Q: What is the starting design, and how does it sit on its target?

The target, a thiamine phosphate synthase/TenI domain-containing protein from Chloroflexota: MNKLPQKILCFVTPYLPKQEKYNAFLEFTKYAIDGGVNMIQIRDKNTAINLLEKFSEKIYQIAGNEICIMINSKFPSLSSHISGTHFPEEINISKFSSLPKNKLYGQSVHSINSAINSEKNKLDYIIAGSVFKSHSHPNGIYSGTKLIKNISNKTNIPIIAIGGITEQNAESVIESGADGIALISEITKNKNPYNITKSLSKIIGIR

The starting nanobody: QVQLVESGGGLVQPGRSLRLSCAASGYRRNIAKMAWYRQAPGKQRELVASITIYGKTNYADSVKGRFTISRDNGKNTVYLQMNSLKPEDTAVYYCNVNFSDYWGQGTQVTVSS

Here is the predicted structure of the unmutated complex.
Amino acid sequence: MNKLPQKILCFVTPYLPKQEKYNAFLEFTKYAIDGGVNMIQIRDKNTAINLLEKFSEKIYQIAGNEICIMINSKFPSLSSHISGTHFPEEINISKFSSLPKNKLYGQSVHSINSAINSEKNKLDYIIAGSVFKSHSHPNGIYSGTKLIKNISNKTNIPIIAIGGITEQNAESVIESGADGIALISEITKNKNPYNITKSLSKIIGIR
Amino acid sequence: QVQLVESGGGLVQPGRSLRLSCAASGYRRNIAKMAWYRQAPGKQRELVASITIYGKTNYADSVKGRFTISRDNGKNTVYLQMNSLKPEDTAVYYCNVNFSDYWGQGTQVTVSS
């Protein structure tokens, strides 16, 4: 599946699980998909891209062609079982001589200027944040929905909002112009993510 | 390319009604909010009404009870039903989507005897 969902509920992995935990993690992920997750970003800041690609095959086996599977990496992935690559904000996309056109590309942004640059580079989407305070980043800088509104005002690129998004604030994020939301600890702190992902899916309008 | 096309304006007598419509096309994104603004000669553009994808509405005090905003999400179209029109409602009416910088040509509403 190399087509971006119109309304996005994204699960961002906090890390690559250890091998003995693979089955439990895959079962957790299946519950999240059943609840309405339609994009998975495989992310582990301390892991080489080839290991992320190997793990993405296991995700593909449970997700199939219906789920957008992205790898978070400084380098583009050519793996046939993923939808594309998500780049950190600091990566200069223009330095890649060519990117395969049959893949999706996204980038993290923390400012209007980086969002405009991502649109200029013709990326398929951006992830903008951090919007709200979260347990993962209690002392970080939080932009609120104003960042989402300002990006939406200046660009036409699809916007996925990230950071501290919950059932209580997701509606305000969508009303600010986001096309979807991305979650890390908001999902993983639940042993069974089905109910929270189903609730969020309804709020953002997937189901 | 994003296009916004307003229609339904005209010249009407005080107390009469008009229904404006605006269709949005070429938009890559979900349309979370649609709004009507107006600009009278010599004045700044002002918000008249807005409606979110969830159906939540907001109105300027000067039009509450007289104007009704609605949207058809399947057609990406927003409407403004303007009842009990007054001469001070005379303006060019513009629609807007998602807080964007995209503006259409607008549609003239003139309320005069």

A: All structures and binding effects here are computed estimates that only experiments could confirm. Numbering is sequential along each chain.

In CDR1, the binder's Arg28 lies against target Asn156, Arg29 forms a salt bridge with target Asp179, and Asn30 hydrogen-bonds to target Gln6 and Asp179. CDR2 meets a target helix: binder Tyr54 rests on Glu171, Ile174 and Glu175, while binder Thr52 and Lys56 make polar contacts with Glu175. In CDR3, binder Asp101 pairs with target Lys154.

Q: What does the first trial, Y54L in CDR2, do?

A: It is predicted to be tolerated, and the starting design stays the best design so far. Leucine still covers target Glu171, Ile174 and Glu175, but loses tyrosine's packing and hydrogen bond with target Ile203. Binder Arg29 also loses its salt bridge. The remaining helix contact apparently suffices in this design.

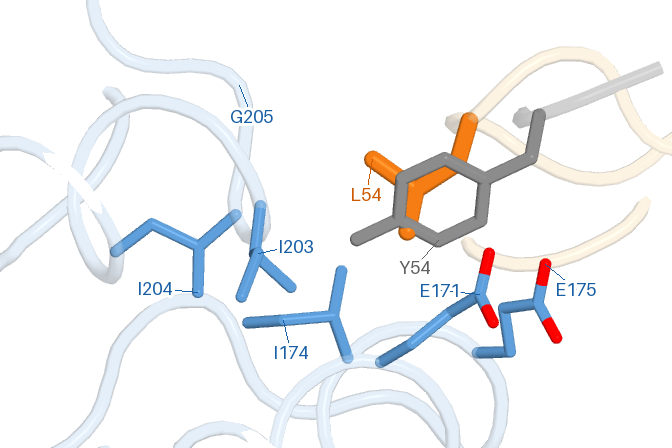
Y54L near target Glu171, Ile174, Glu175 and Ile203, with the old side chain gray, the new one orange and target residues blue. The close-ups each come from a single predicted structure, whose polar contacts are dashed; the discussion ignores those that don't recur across predictions.

Q: What about G26T with R29K, both in CDR1?

A: That is a large predicted loss, and the complex cannot be modelled reliably. Binder Gly26 only grazed target Asn156, whereas Arg29 bonded to target Ser152, Gly177 and Asp179. Lysine keeps the charge but lacks arginine's broad hydrogen-bonding group, and threonine restricts the backbone. Either could be responsible.

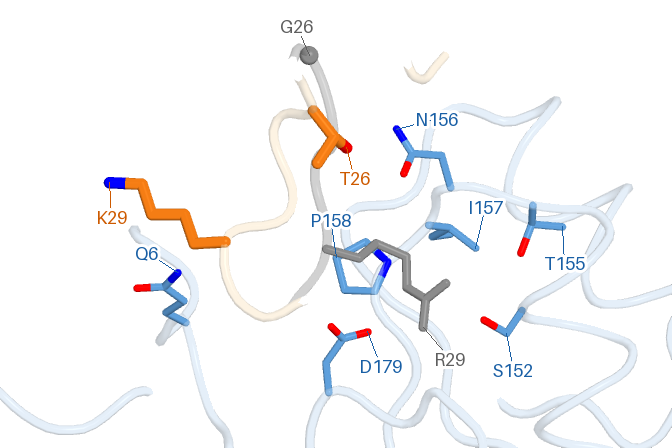
R29K and G26T overlaid on the earlier pose, near target Ser152, Asn156 and Asp179.

Q: And R28K in CDR1 with K56Q in CDR2?

A: The pair is disfavored by the calculation, and its placement is uncertain. Binder Arg28 lay along target Asn156, and Lys56 formed a salt bridge with target Glu175 that neutral glutamine cannot make. Their separate effects are unknown.

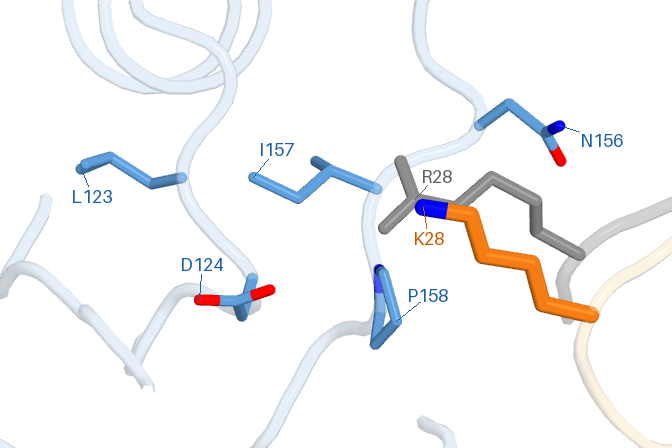
R28K overlaid on the earlier pose, near target Asp124, Asn156 and Pro158.

Q: How does R28M fare alone?

A: It is predicted to be very damaging, with no dependable binding arrangement. Binder Arg28 hydrogen-bonded to target Asn156 through its backbone, which methionine could also do, so arginine's charge or shape probably matters too.

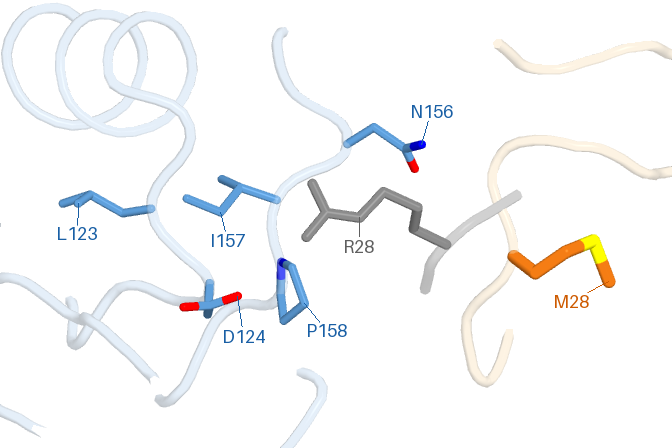
R28M overlaid on the earlier pose, near target Asp124, Asn156 and Pro158.

Q: What happens with G26A?

A: This variant is far inferior by the score, and its position on the target is unresolved. Binder Gly26 scarcely reached target Asn156, so the contacts do not explain the result.

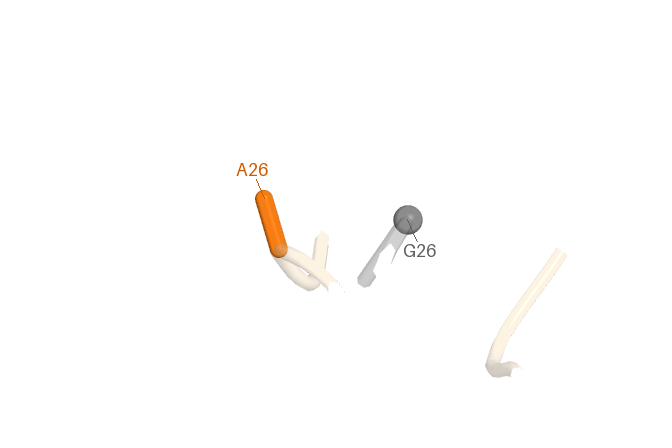
G26A overlaid on the earlier pose, with no target residue close enough to be drawn.

Q: Next is R28I, together with I53T in CDR2.

A: The calculation strongly disfavors it and finds no trustworthy pose. Binder Ile53 only brushed target Lys7 and Ile174. Replacing Arg28 beside target Asn156 is a plausible cause, given R28M, but this trial does not isolate it.

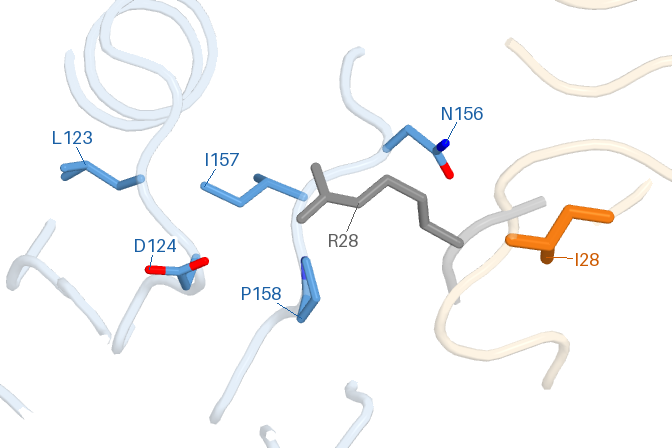
R28I overlaid on the earlier pose, near target Asp124, Asn156 and Pro158.

Q: What does Y102W do in CDR3?

A: It is predicted to be advantageous and becomes the best design so far. Binder Tyr102 had no lasting contact, while tryptophan lies against target Thr155 and Asn156. Its larger ring seems to span the gap to this loop, outweighing the packing that binder Tyr54 loses with target Ile203.

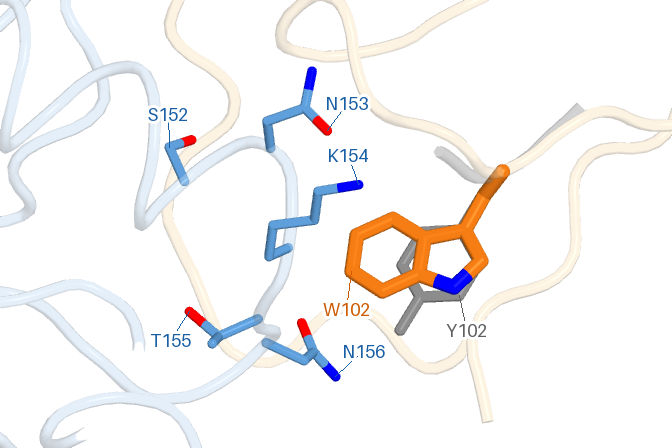
Y102W near target Thr155 and Asn156.

Q: With Trp102 kept, what about N30Y and K56R?

A: The variant is predicted to bind more weakly. Binder Tyr30 reaches target Ile174 and keeps the backbone bond to Asp179, but loses asparagine's side-chain bonds to target Gln6 and Asp179. Binder Arg56 preserves the salt bridges to target Glu171 and Glu175, with less packing. The lost hydrogen bonds may matter most, though neither substitution appears alone.

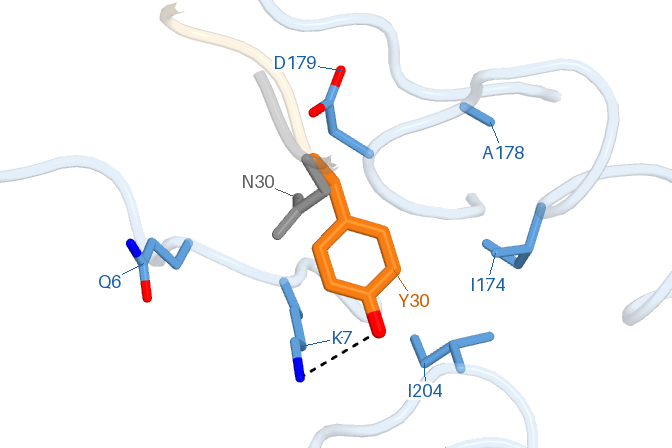
N30Y near target Gln6, Lys7, Ile174 and Asp179.

Q: How does Y54H compare?

A: It is inferior by the score. Histidine retains tyrosine's contacts and adds a hydrogen bond to target Glu175, while binder Lys56 stops packing against that glutamate. A smaller, more polar ring may cover target Ile174 less well, but the contacts give no clear explanation.

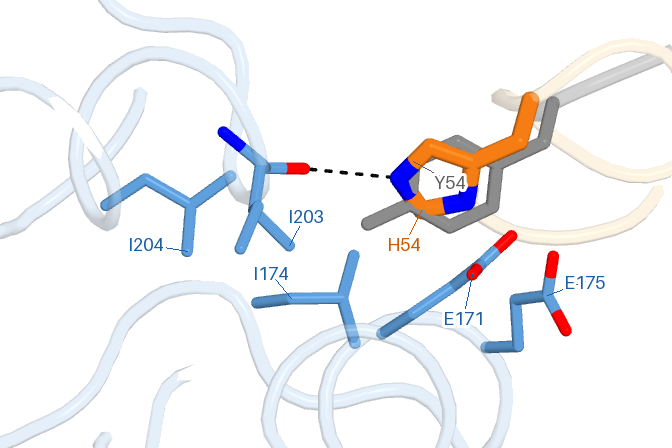
Y54H near target Glu171, Ile174, Glu175 and Ile203.

Q: And Y54S?

A: The result is a predicted loss. Serine hardly reaches target Glu171 and Glu175, and gives up Ile174 and Ile203. Binder Thr52 also releases target Glu175, and Lys56 loses its salt bridge to Glu171, suggesting that bulk at position 54 steadies its neighbors.

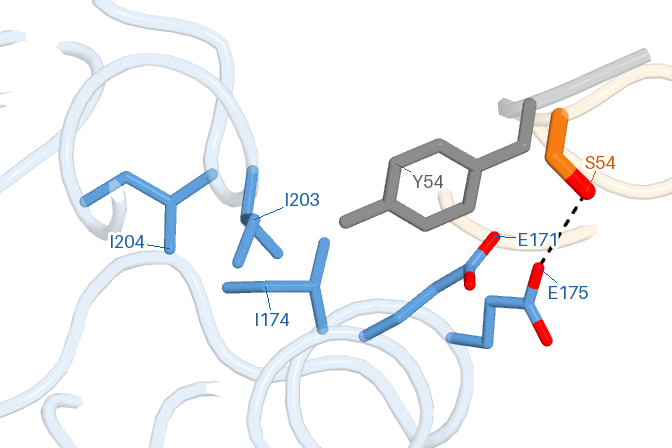
Y54S near target Glu171, Ile174, Glu175 and Ile203.

Q: What comes of F99Y in CDR3?

A: The score is essentially unchanged, and the substitution is not kept. Binder Phe99 made a backbone hydrogen bond to target Asn153, which tyrosine only skims. The added hydroxyl finds no steady partner on the target.

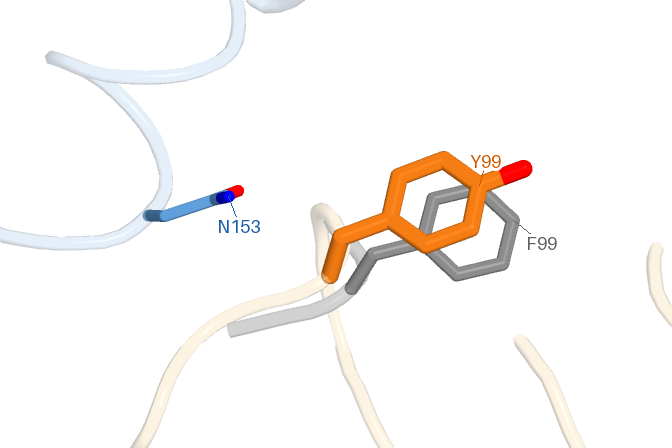
F99Y near target Asn153.

Q: What about D101Q, in the same loop?

A: It is predicted to bind more tightly and becomes the best design so far. Binder Asp101 had a salt bridge with target Lys154. Glutamine instead nestles against target Asn153 and Lys154 and hydrogen-bonds to the backbone of both, while binder Ala32 gains contact with target Ile174. A longer, neutral side chain seems to fit this helix end better than a charge pair does.

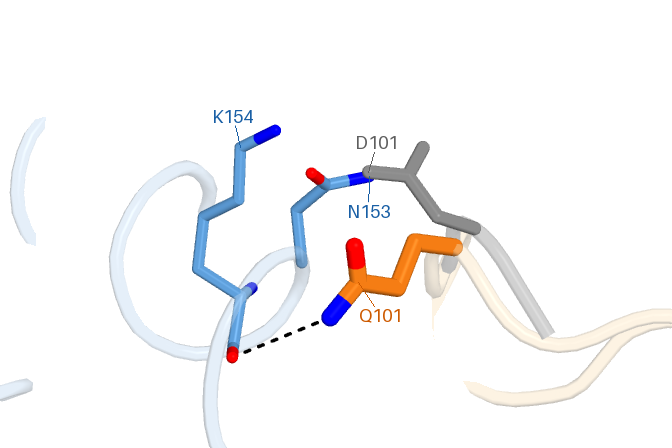
D101Q near target Asn153 and Lys154.

Q: With Trp102 and Gln101 in place, what does Y54H do?

A: It is again disfavored by the calculation. Histidine keeps the local contacts and adds its bond to target Glu175, but binder Ala32 leaves target Ile174, and Gln101 loses packing with target Asn153. An extra hydrogen bond does not guarantee a predicted gain.

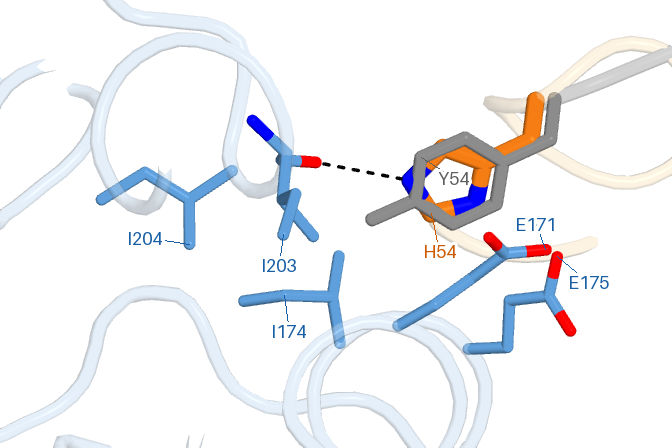
Y54H near target Glu171, Ile174, Glu175 and Ile203.

Q: And A32P in CDR1 with Y54I?

A: Together they are predicted to be severely damaging, leaving no reliable model of the complex. Binder Ala32 and Tyr54 both touched target Ile174 and Glu175. Proline could distort CDR1, and isoleucine cannot make tyrosine's hydrogen bond to target Ile203, but the effects cannot be separated.

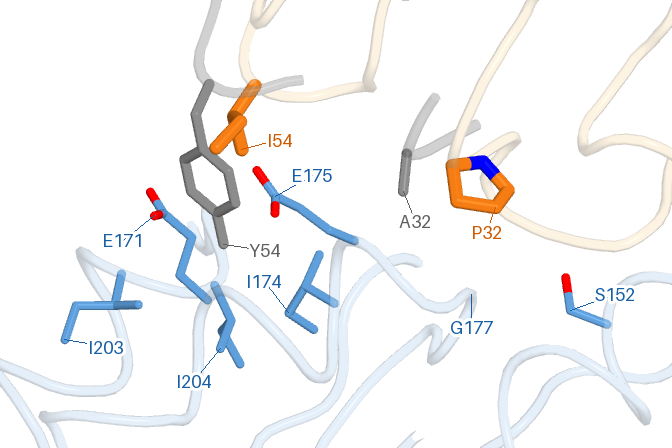
Y54I and A32P near target Glu171, Ile174, Glu175 and Ile203.

Q: How do N98Q and S100Q fare in CDR3?

A: They give a predicted loss. Binder Asn98 lightly touched target Ser152 and Gly177, and Ser100 grazed Ser152 and Asn153. Neither glutamine holds a contact, and binder Thr52 loses its hydrogen bond to target Glu175. The longer side chains may shift the binder's seating.

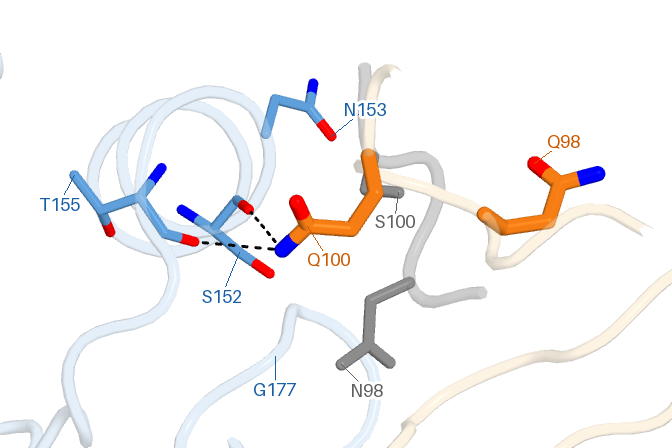
N98Q and S100Q near target Ser152, Asn153 and Gly177.

Q: What does Y54L do in the current design?

A: Here it is far inferior by the score. Leucine keeps contact with target Glu171 but loses Ile174, Glu175 and the bond to Ile203. Binder Asn30, Ala32 and Gln101 lose packing too. Leucine was tolerated in the starting design, so its effect seems to depend on the CDR3 substitutions made since.

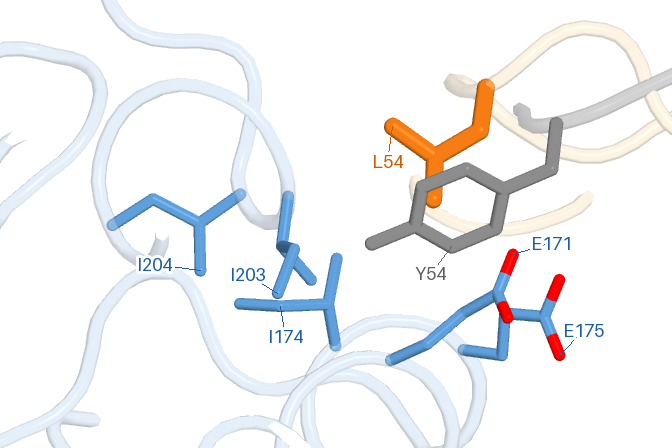
Y54L near target Glu171, Ile174, Glu175 and Ile203.

Q: What about G26R in CDR1 with G55D in CDR2?

A: The pair is favored by the calculation and becomes the best design so far. Binder Arg26 keeps the backbone hydrogen bond to target Asn156 that glycine made in the preceding best design, and Asp55, like Gly55, has no stable target contact. The contacts do not explain the gain, and neither substitution can be credited alone.

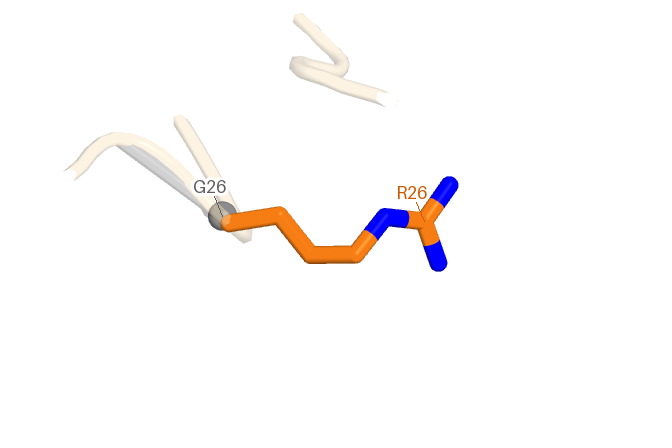
G26R, with no target residue close enough to be drawn.

Q: And R29W?

A: It brings a large predicted loss, with no credible pose. Binder Arg29 lay against target Asn156, Ile157 and Ile159 while bonding to Ser152, Gly177 and Asp179. A bulky, neutral ring is unlikely to reproduce that network and cannot form the salt bridge.

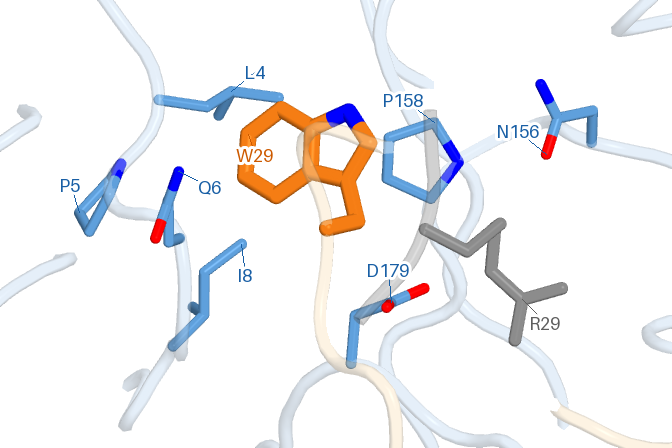
R29W overlaid on the earlier pose, near target Gln6, Asn156, Pro158 and Asp179.

Q: Which design is best overall?

A: The one carrying G26R, G55D, D101Q and Y102W. It is far superior to the start by the score, and its interface is predicted with confidence.

Its sequence: QVQLVESGGGLVQPGRSLRLSCAASRYRRNIAKMAWYRQAPGKQRELVASITIYDKTNYADSVKGRFTISRDNGKNTVYLQMNSLKPEDTAVYYCNVNFSQWWGQGTQVTVSS

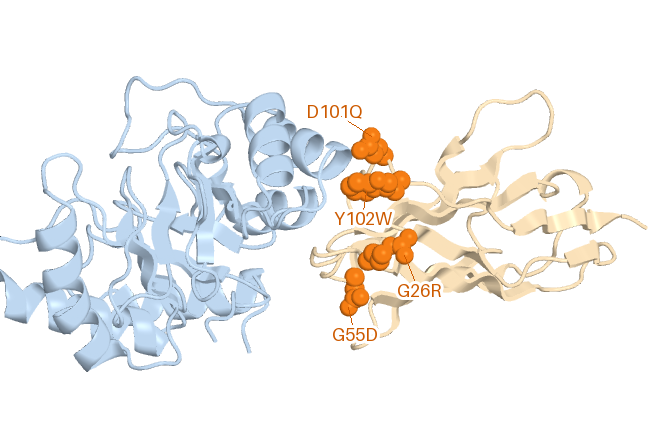
The whole final complex, with the target pale blue, the binder pale orange and side chains that differ from the start as orange spheres.

Q: What does this target want from a binder?

A: In CDR1, the predictions favor arginine at 28 beside target Asn156, arginine at 29 reaching target Asp179, and probably a small polar residue such as asparagine at 30.

In CDR2, they favor tyrosine at 54, covering target Glu171, Ile174 and Glu175 and bonding to the backbone of Ile203. Binder Thr52 and positively charged Lys56 complement those glutamates.

In CDR3, they favor neutral glutamine at 101 against target Asn153 and Lys154, and a large aromatic, tryptophan, at 102 against target Thr155 and Asn156. Position 99 accepts phenylalanine or tyrosine. Binder Arg26 and Asp55 are supported only as a pair.

The predictions argue against replacing Arg28 or Arg29, putting smaller side chains at 54, placing alanine at 26, or lengthening 98 and 100 together. A substitution tolerated in one design also needs rechecking once other positions change.